The binder covered a surface made of two exposed strand edges and a helix bearing aromatic and aliphatic side chains. That surface belonged to an integrase DNA-binding domain-containing protein from the Acinetobacter calcoaceticus/baumannii complex, and the binder was a 66-residue miniprotein with one helix and three strands.

Target sequence: MAKQIKPLSSTQCESAKPKEKDYSLYDGQGLILFVRKNGSKVWRFKYKRPNGKDGLMTLGNYPALTLKEARERRGIYLNQLANDIDPINQIKIEEAKNSDEFSFERIARAWHAAYKQQVNGMRIPLEKP

Starting design: HLTKSEKELISIFDEIVEEKREEYRKEPPKDPSLKVLIPFKGNYFIMDIEYDKEKKLLFIEVRPVN

Structure prediction before any mutation:
Amino acid sequence: MAKQIKPLSSTQCESAKPKEKDYSLYDGQGLILFVRKNGSKVWRFKYKRPNGKDGLMTLGNYPALTLKEARERRGIYLNQLANDIDPINQIKIEEAKNSDEFSFERIARAWHAAYKQQVNGMRIPLEKP
Amino acid sequence: HLTKSEKELISIFDEIVEEKREEYRKEPPKDPSLKVLIPFKGNYFIMDIEYDKEKKLLFIEVRPVN
């Protein structure tokens, strides 16, 4: 027998309450409503990339992105995957990103400094120091 | 130095890192590599997470999507 995941209802999404730990509600086929301890709810799409590695796409916050809209996006991504196209690689900049509001160099330096690292990439222990 | 938006984005990165740190501490992943797409205020960012099982370390890189 194939594994079965009962699809979410709109009521389940609306009524999901925060718990002691973050948790996931599953709609099937990679679509997840991630419920954080603080009460926020975020749509995610978890999938196997064409290269065999894991991929995770944050789609948007519930309820601004509805269950129907999240499913529509999943459908697009599943279609791309069926054609051996990785959705994460299909994100295109349709406008020039000339905004200096997001200085990635400043963000990277500040973030790496918080972890006391100044090399490419960050090394983060599983146990906190 | 950092704008409010920049501080918010760093917080988002930290939340994901702490989430994966806790998850992998409890149960190591079958696939040590994870690529995360993060939308923020009309922009997209990629976080690459590599788990080194022997050293018990996460290697993390973040970059904008061009």

At the start, the binder's first strand paired with target residues Asp54 to Thr58, and its third strand with Met122 to Leu126. Its helix lay against the target's Phe102, Ile107 and Trp111. All structures and outcomes here were computed, by predicting each complex and assessing its interface, and none was measured.

## S5I

S5I left predicted binding about the same, and the starting design was retained. Ser5, early in the binder's helix, had hydrogen-bonded to target Glu101 and rested against it and Phe102. Isoleucine kept only the Phe102 contact, which suggested that the hydrogen bond was worth little.

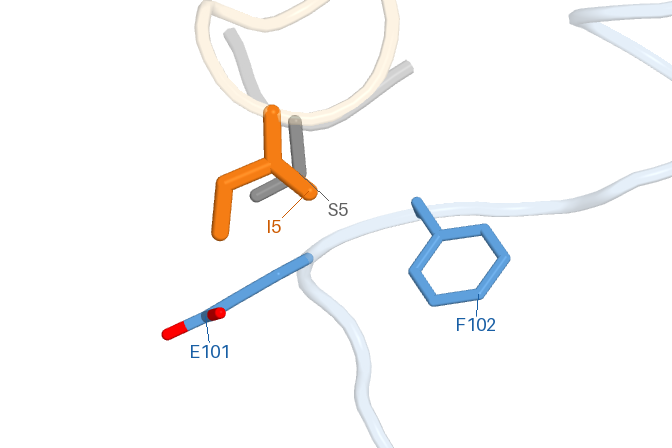
S5I beside target Glu101 and Phe102, with the old side chain in gray, the new one in orange and target residues in blue. These views use one predicted model apiece and draw its polar contacts as dashes; the discussion ignores those that don't recur across predictions.

## K35A

K35A gave a better predicted binder and became the best design so far. Lys35, on the binder's first strand, had touched target Arg49 and Ile88, bringing its positive charge close to the arginine's. Alanine gave up Ile88 but kept the Arg49 contact and the backbone bonds to target Asp54 and Leu56.

Nearby, new backbone hydrogen bonds joined binder Ser33 to target Asp54 and binder Leu37 to target Thr58, while farther off binder Ile60 lost touch with target Ile124. Relief of charge repulsion probably let the paired strands settle together.

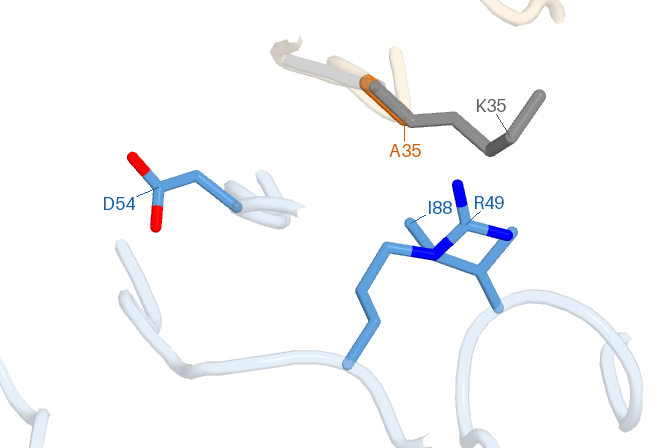
K35A with target Arg49, Asp54 and Ile88.

## D31N

The calculation favored D31N, which was carried forward with K35A. In the loop before the binder's first strand, Asp31 had formed a salt bridge with target Lys48 but also sat near the negative Asp54. Asparagine lost the bridge, lay against Asp54, and hydrogen-bonded to it and to the backbone of target Gly52. A neutral amide apparently suited this patch of mixed charge better than a carboxylate did.

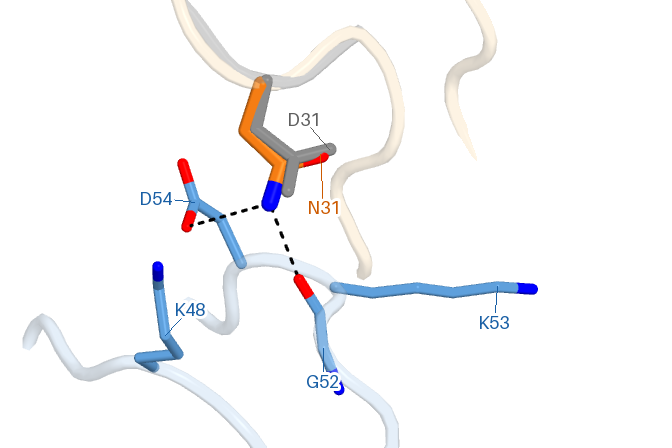
D31N with target Lys48, Gly52, Lys53 and Asp54.

## L57E

L57E was neither favored nor disfavored, and it was not kept. Leu57, on the binder's third strand, had leaned on target Pro125. Glutamate preserved that contact, reached Ile124 and formed a salt bridge with target Arg123, as did binder Asp52. The extra pairing brought no evident gain, perhaps because charged groups must shed water to meet.

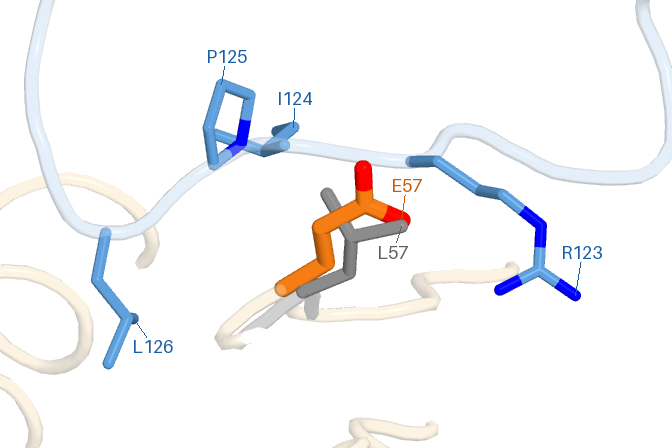
L57E with target Arg123, Ile124, Pro125 and Leu126.

## S5I with K35A/D31N

Tried on the K35A/D31N design, S5I again made no real difference to the prediction and was dropped. This time serine and isoleucine both touched only target Phe102. Binder His1, Leu9 and Asn43 gained contacts with target Arg106, Ile107 and Phe102, respectively, while binder Thr3 came away from Glu101.

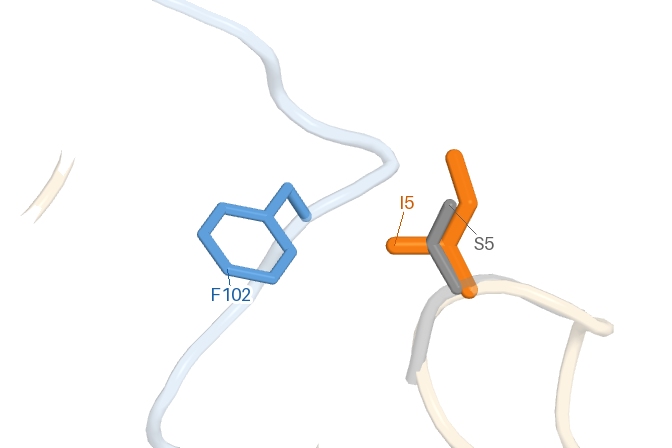
S5I beside target Phe102.

## L2Y

L2Y produced a comparable predicted binder, so leucine stayed. From the binder's N-terminal loop, Leu2 had lain across Arg106 and Ala110 of the target helix, whereas tyrosine reached only Ala110. Binder Leu9 gained contact with target Ile107, and binder Thr3 lost its hydrogen bond to Glu101. The larger ring seemed to find nothing more to cover.

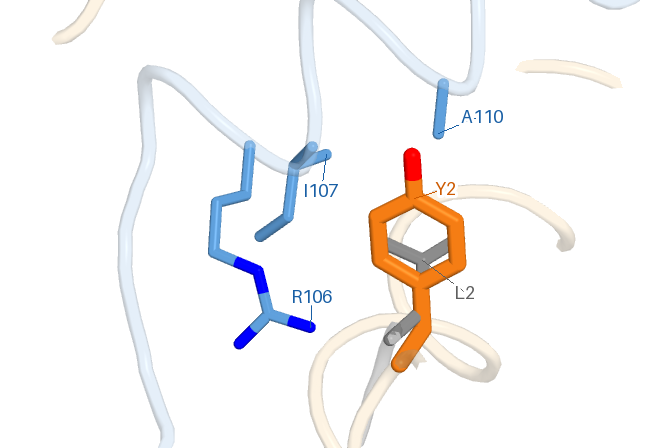
L2Y with target Arg106, Ile107 and Ala110.

## L37W

L37W made a far poorer predicted binder and was discarded. Leu37, on the binder's first strand, had nestled among target Met57, Ile88 and Ile91 while its backbone bonded to Leu56 and Thr58. Tryptophan kept those hydrophobic neighbors and the Leu56 pairing but lost the bonds to Thr58. The bulky indole probably pried the strands apart there, and a new contact between binder Asn43 and target Phe102 did not compensate.

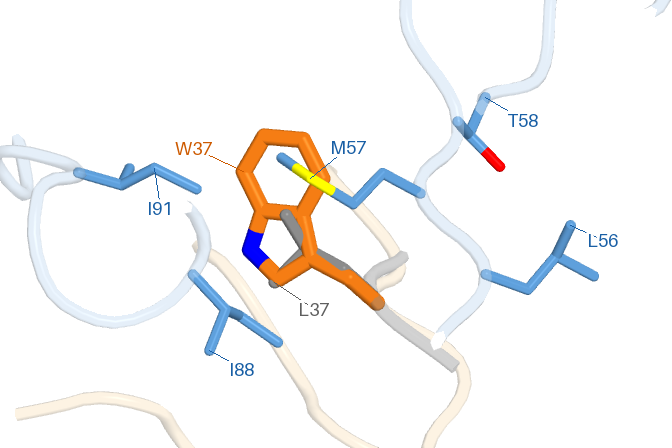
L37W with target Leu56, Met57, Thr58, Ile88 and Ile91.

## F13N

The calculation strongly disfavored F13N, and phenylalanine was retained. Phe13 had projected from the binder's helix into the cluster of target Phe104, Ile107 and Trp111. The variant could not be placed reliably on the target, so its contacts were unknown. A small polar amide would be expected to fill such an oily space badly.

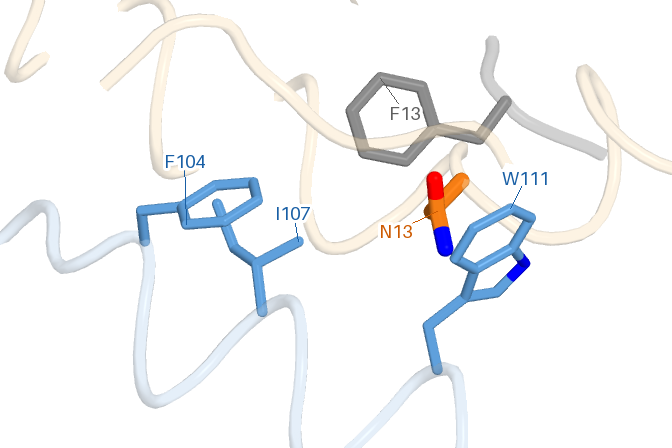
F13N laid onto the earlier design's pose, with target Phe104, Ile107 and Trp111.

## I16M

I16M was favored by the calculation, making K35A/D31N/I16M the best design so far. Ile16, in the binder's helix, had made no consistent contact with the target, and methionine only grazed target Arg44. Elsewhere, binder Leu9 picked up target Ile107 and binder Tyr24 let go of Leu126. These small shifts did not clearly explain the gain.

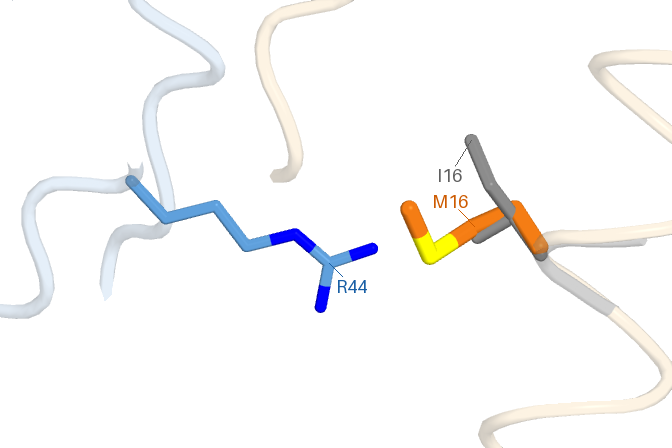
I16M beside target Arg44.

## Y44V

With Y44V the design was a poorer predicted binder, and the replacement was set aside. Tyrosine and valine both touched target Ile91 from the binder's second strand. The differences lay elsewhere: binder Thr3 lost its hold on target Glu101 and binder Phe13 lost Phe104, although binder His1 gained a backbone hydrogen bond to Arg106. The tyrosine may have supported the wider interface indirectly.

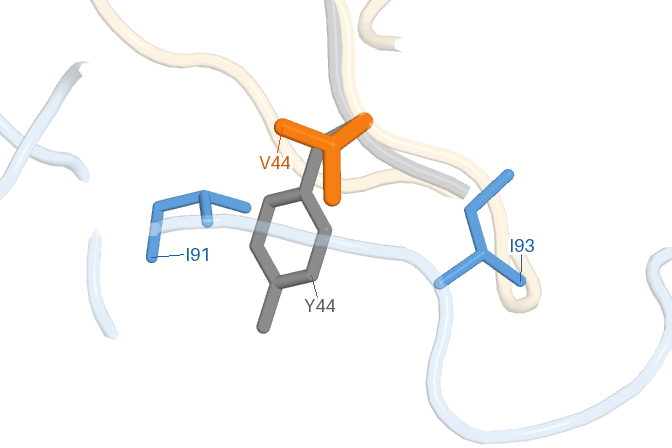
Y44V with target Ile91 and Ile93.

## L58I

L58I was heavily disfavored and went no further. Leu58, on the binder's third strand, had paired through its backbone with target Ile124, and the variant gave no trustworthy bound arrangement. That backbone contact alone did not account for so large an effect. Isoleucine branches closer to the main chain, which may have disturbed the binder's own packing behind this strand.

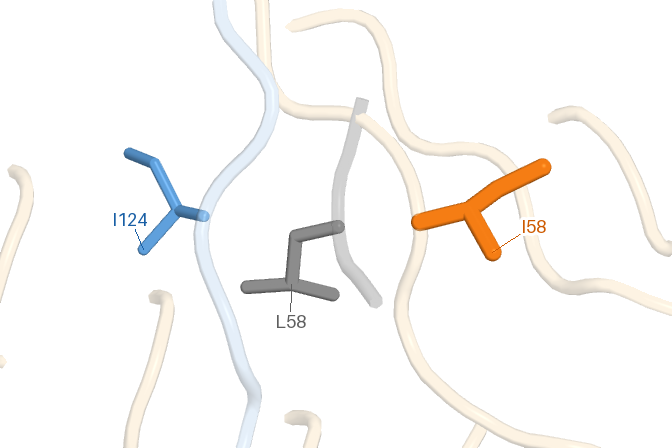
L58I superimposed on the earlier design's pose, with target Ile124.

## F45K

A much poorer predicted binder resulted from F45K, which was rejected. Phe45, on the binder's second strand, had sat against target Phe102 and Phe104. With lysine, the prediction settled on no dependable complex. The likely cause was the loss of aromatic packing, together with the cost of putting a charge among nonpolar rings.

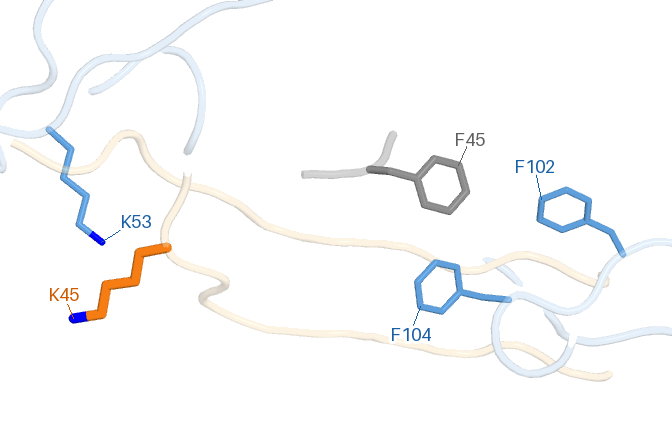
F45K laid onto the earlier design's pose, with target Lys53, Phe102 and Phe104.

## F40Y

The calculation was indifferent to F40Y, and the best design so far stood. Either ring met target Phe102 from the binder's first strand, so there appeared to be room for the hydroxyl. Binder Asn43 gained contact with Phe102, while binder Phe13 lost contact with target Phe104.

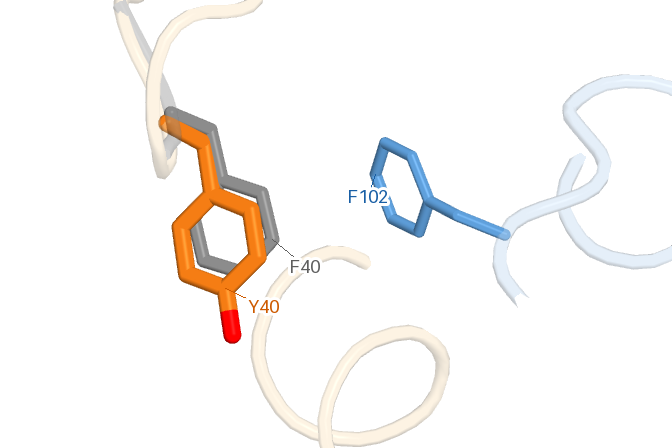
F40Y beside target Phe102.

## F59I

F59I left the prediction essentially unchanged and was not adopted. Phe59, on the binder's third strand, had covered target Gly121 and Arg123, whereas isoleucine merely brushed Met122 and Arg123. Binder Tyr24 and Val65 gained contacts with target Leu126 and Ile91, and binder Leu9 lost Ile107. Either the ring contributed little or these shifts offset its loss.

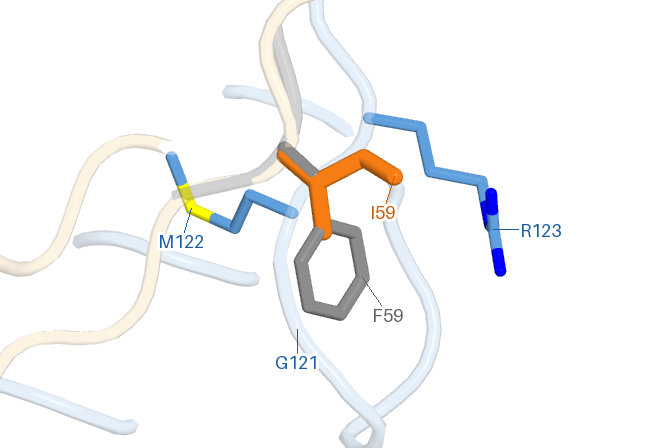
F59I with target Gly121, Met122 and Arg123.

## V17L

V17L was about as good a predicted binder as its parent, and valine remained. From the binder's helix, Val17 had contacted target Trp111 and Ile124. Leucine kept Trp111 and exchanged Ile124 for Tyr115, apparently an even trade of hydrophobic partners.

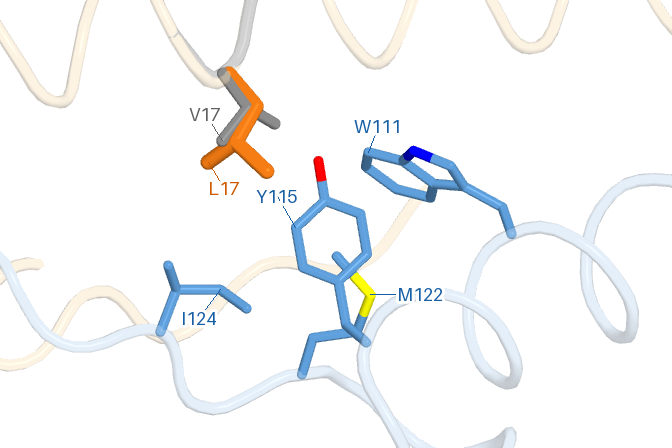
V17L with target Trp111, Tyr115, Met122 and Ile124.

## K56M

K56M came out level in the calculation and was left out. Lys56, on the binder's third strand, had paired with the backbone of target Leu126. Methionine preserved the pairing and also rested against that leucine, which suggested that extra packing here added little.

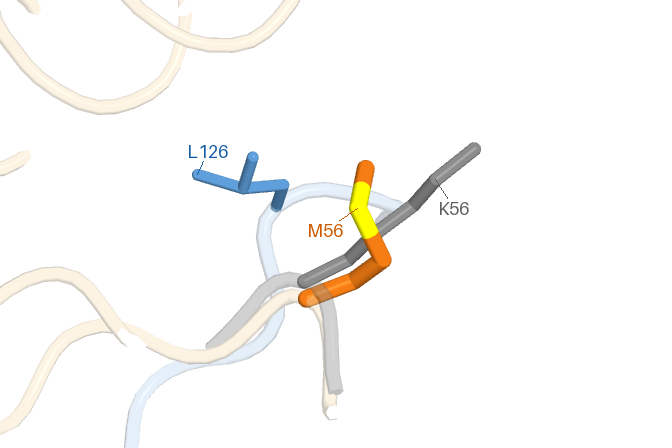
K56M beside target Leu126.

## The final design and the target's preferences

The best design overall was I16M/D31N/K35A, a far better predicted binder than the starting design, with a confidently modelled interface.

Final design: HLTKSEKELISIFDEMVEEKREEYRKEPPKNPSLAVLIPFKGNYFIMDIEYDKEKKLLFIEVRPVN

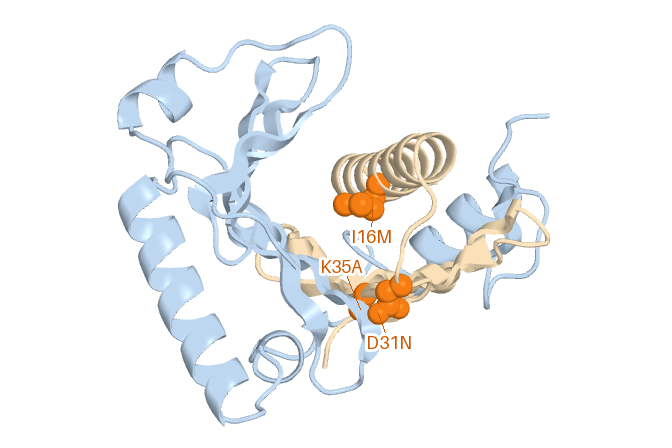
The whole final complex, with the target in pale blue, the binder in pale orange and the side chains changed by I16M/D31N/K35A as orange spheres.

The predictions favored a binder that paired with both target strand edges, through its residues 33 to 37 and 56 to 60, and covered the nonpolar surface around target Phe102, Phe104, Ile107 and Trp111. That meant keeping aromatic side chains at binder positions 13 and 45, leucine at 37 and 58, and tyrosine over valine at 44. Near target Arg49 and Asp54, they favored neutral binder residues: a small one at 35 and a hydrogen-bonding amide at 31. Methionine was preferred at 16, for unclear reasons.

Binder positions 2, 5, 17, 40, 56, 57 and 59 tolerated the replacements tried, without predicted benefit. What the calculations argued against was like charges facing each other, polar or charged residues in the aromatic cluster, excess bulk at 37, and even the modest change of shape to isoleucine at 58.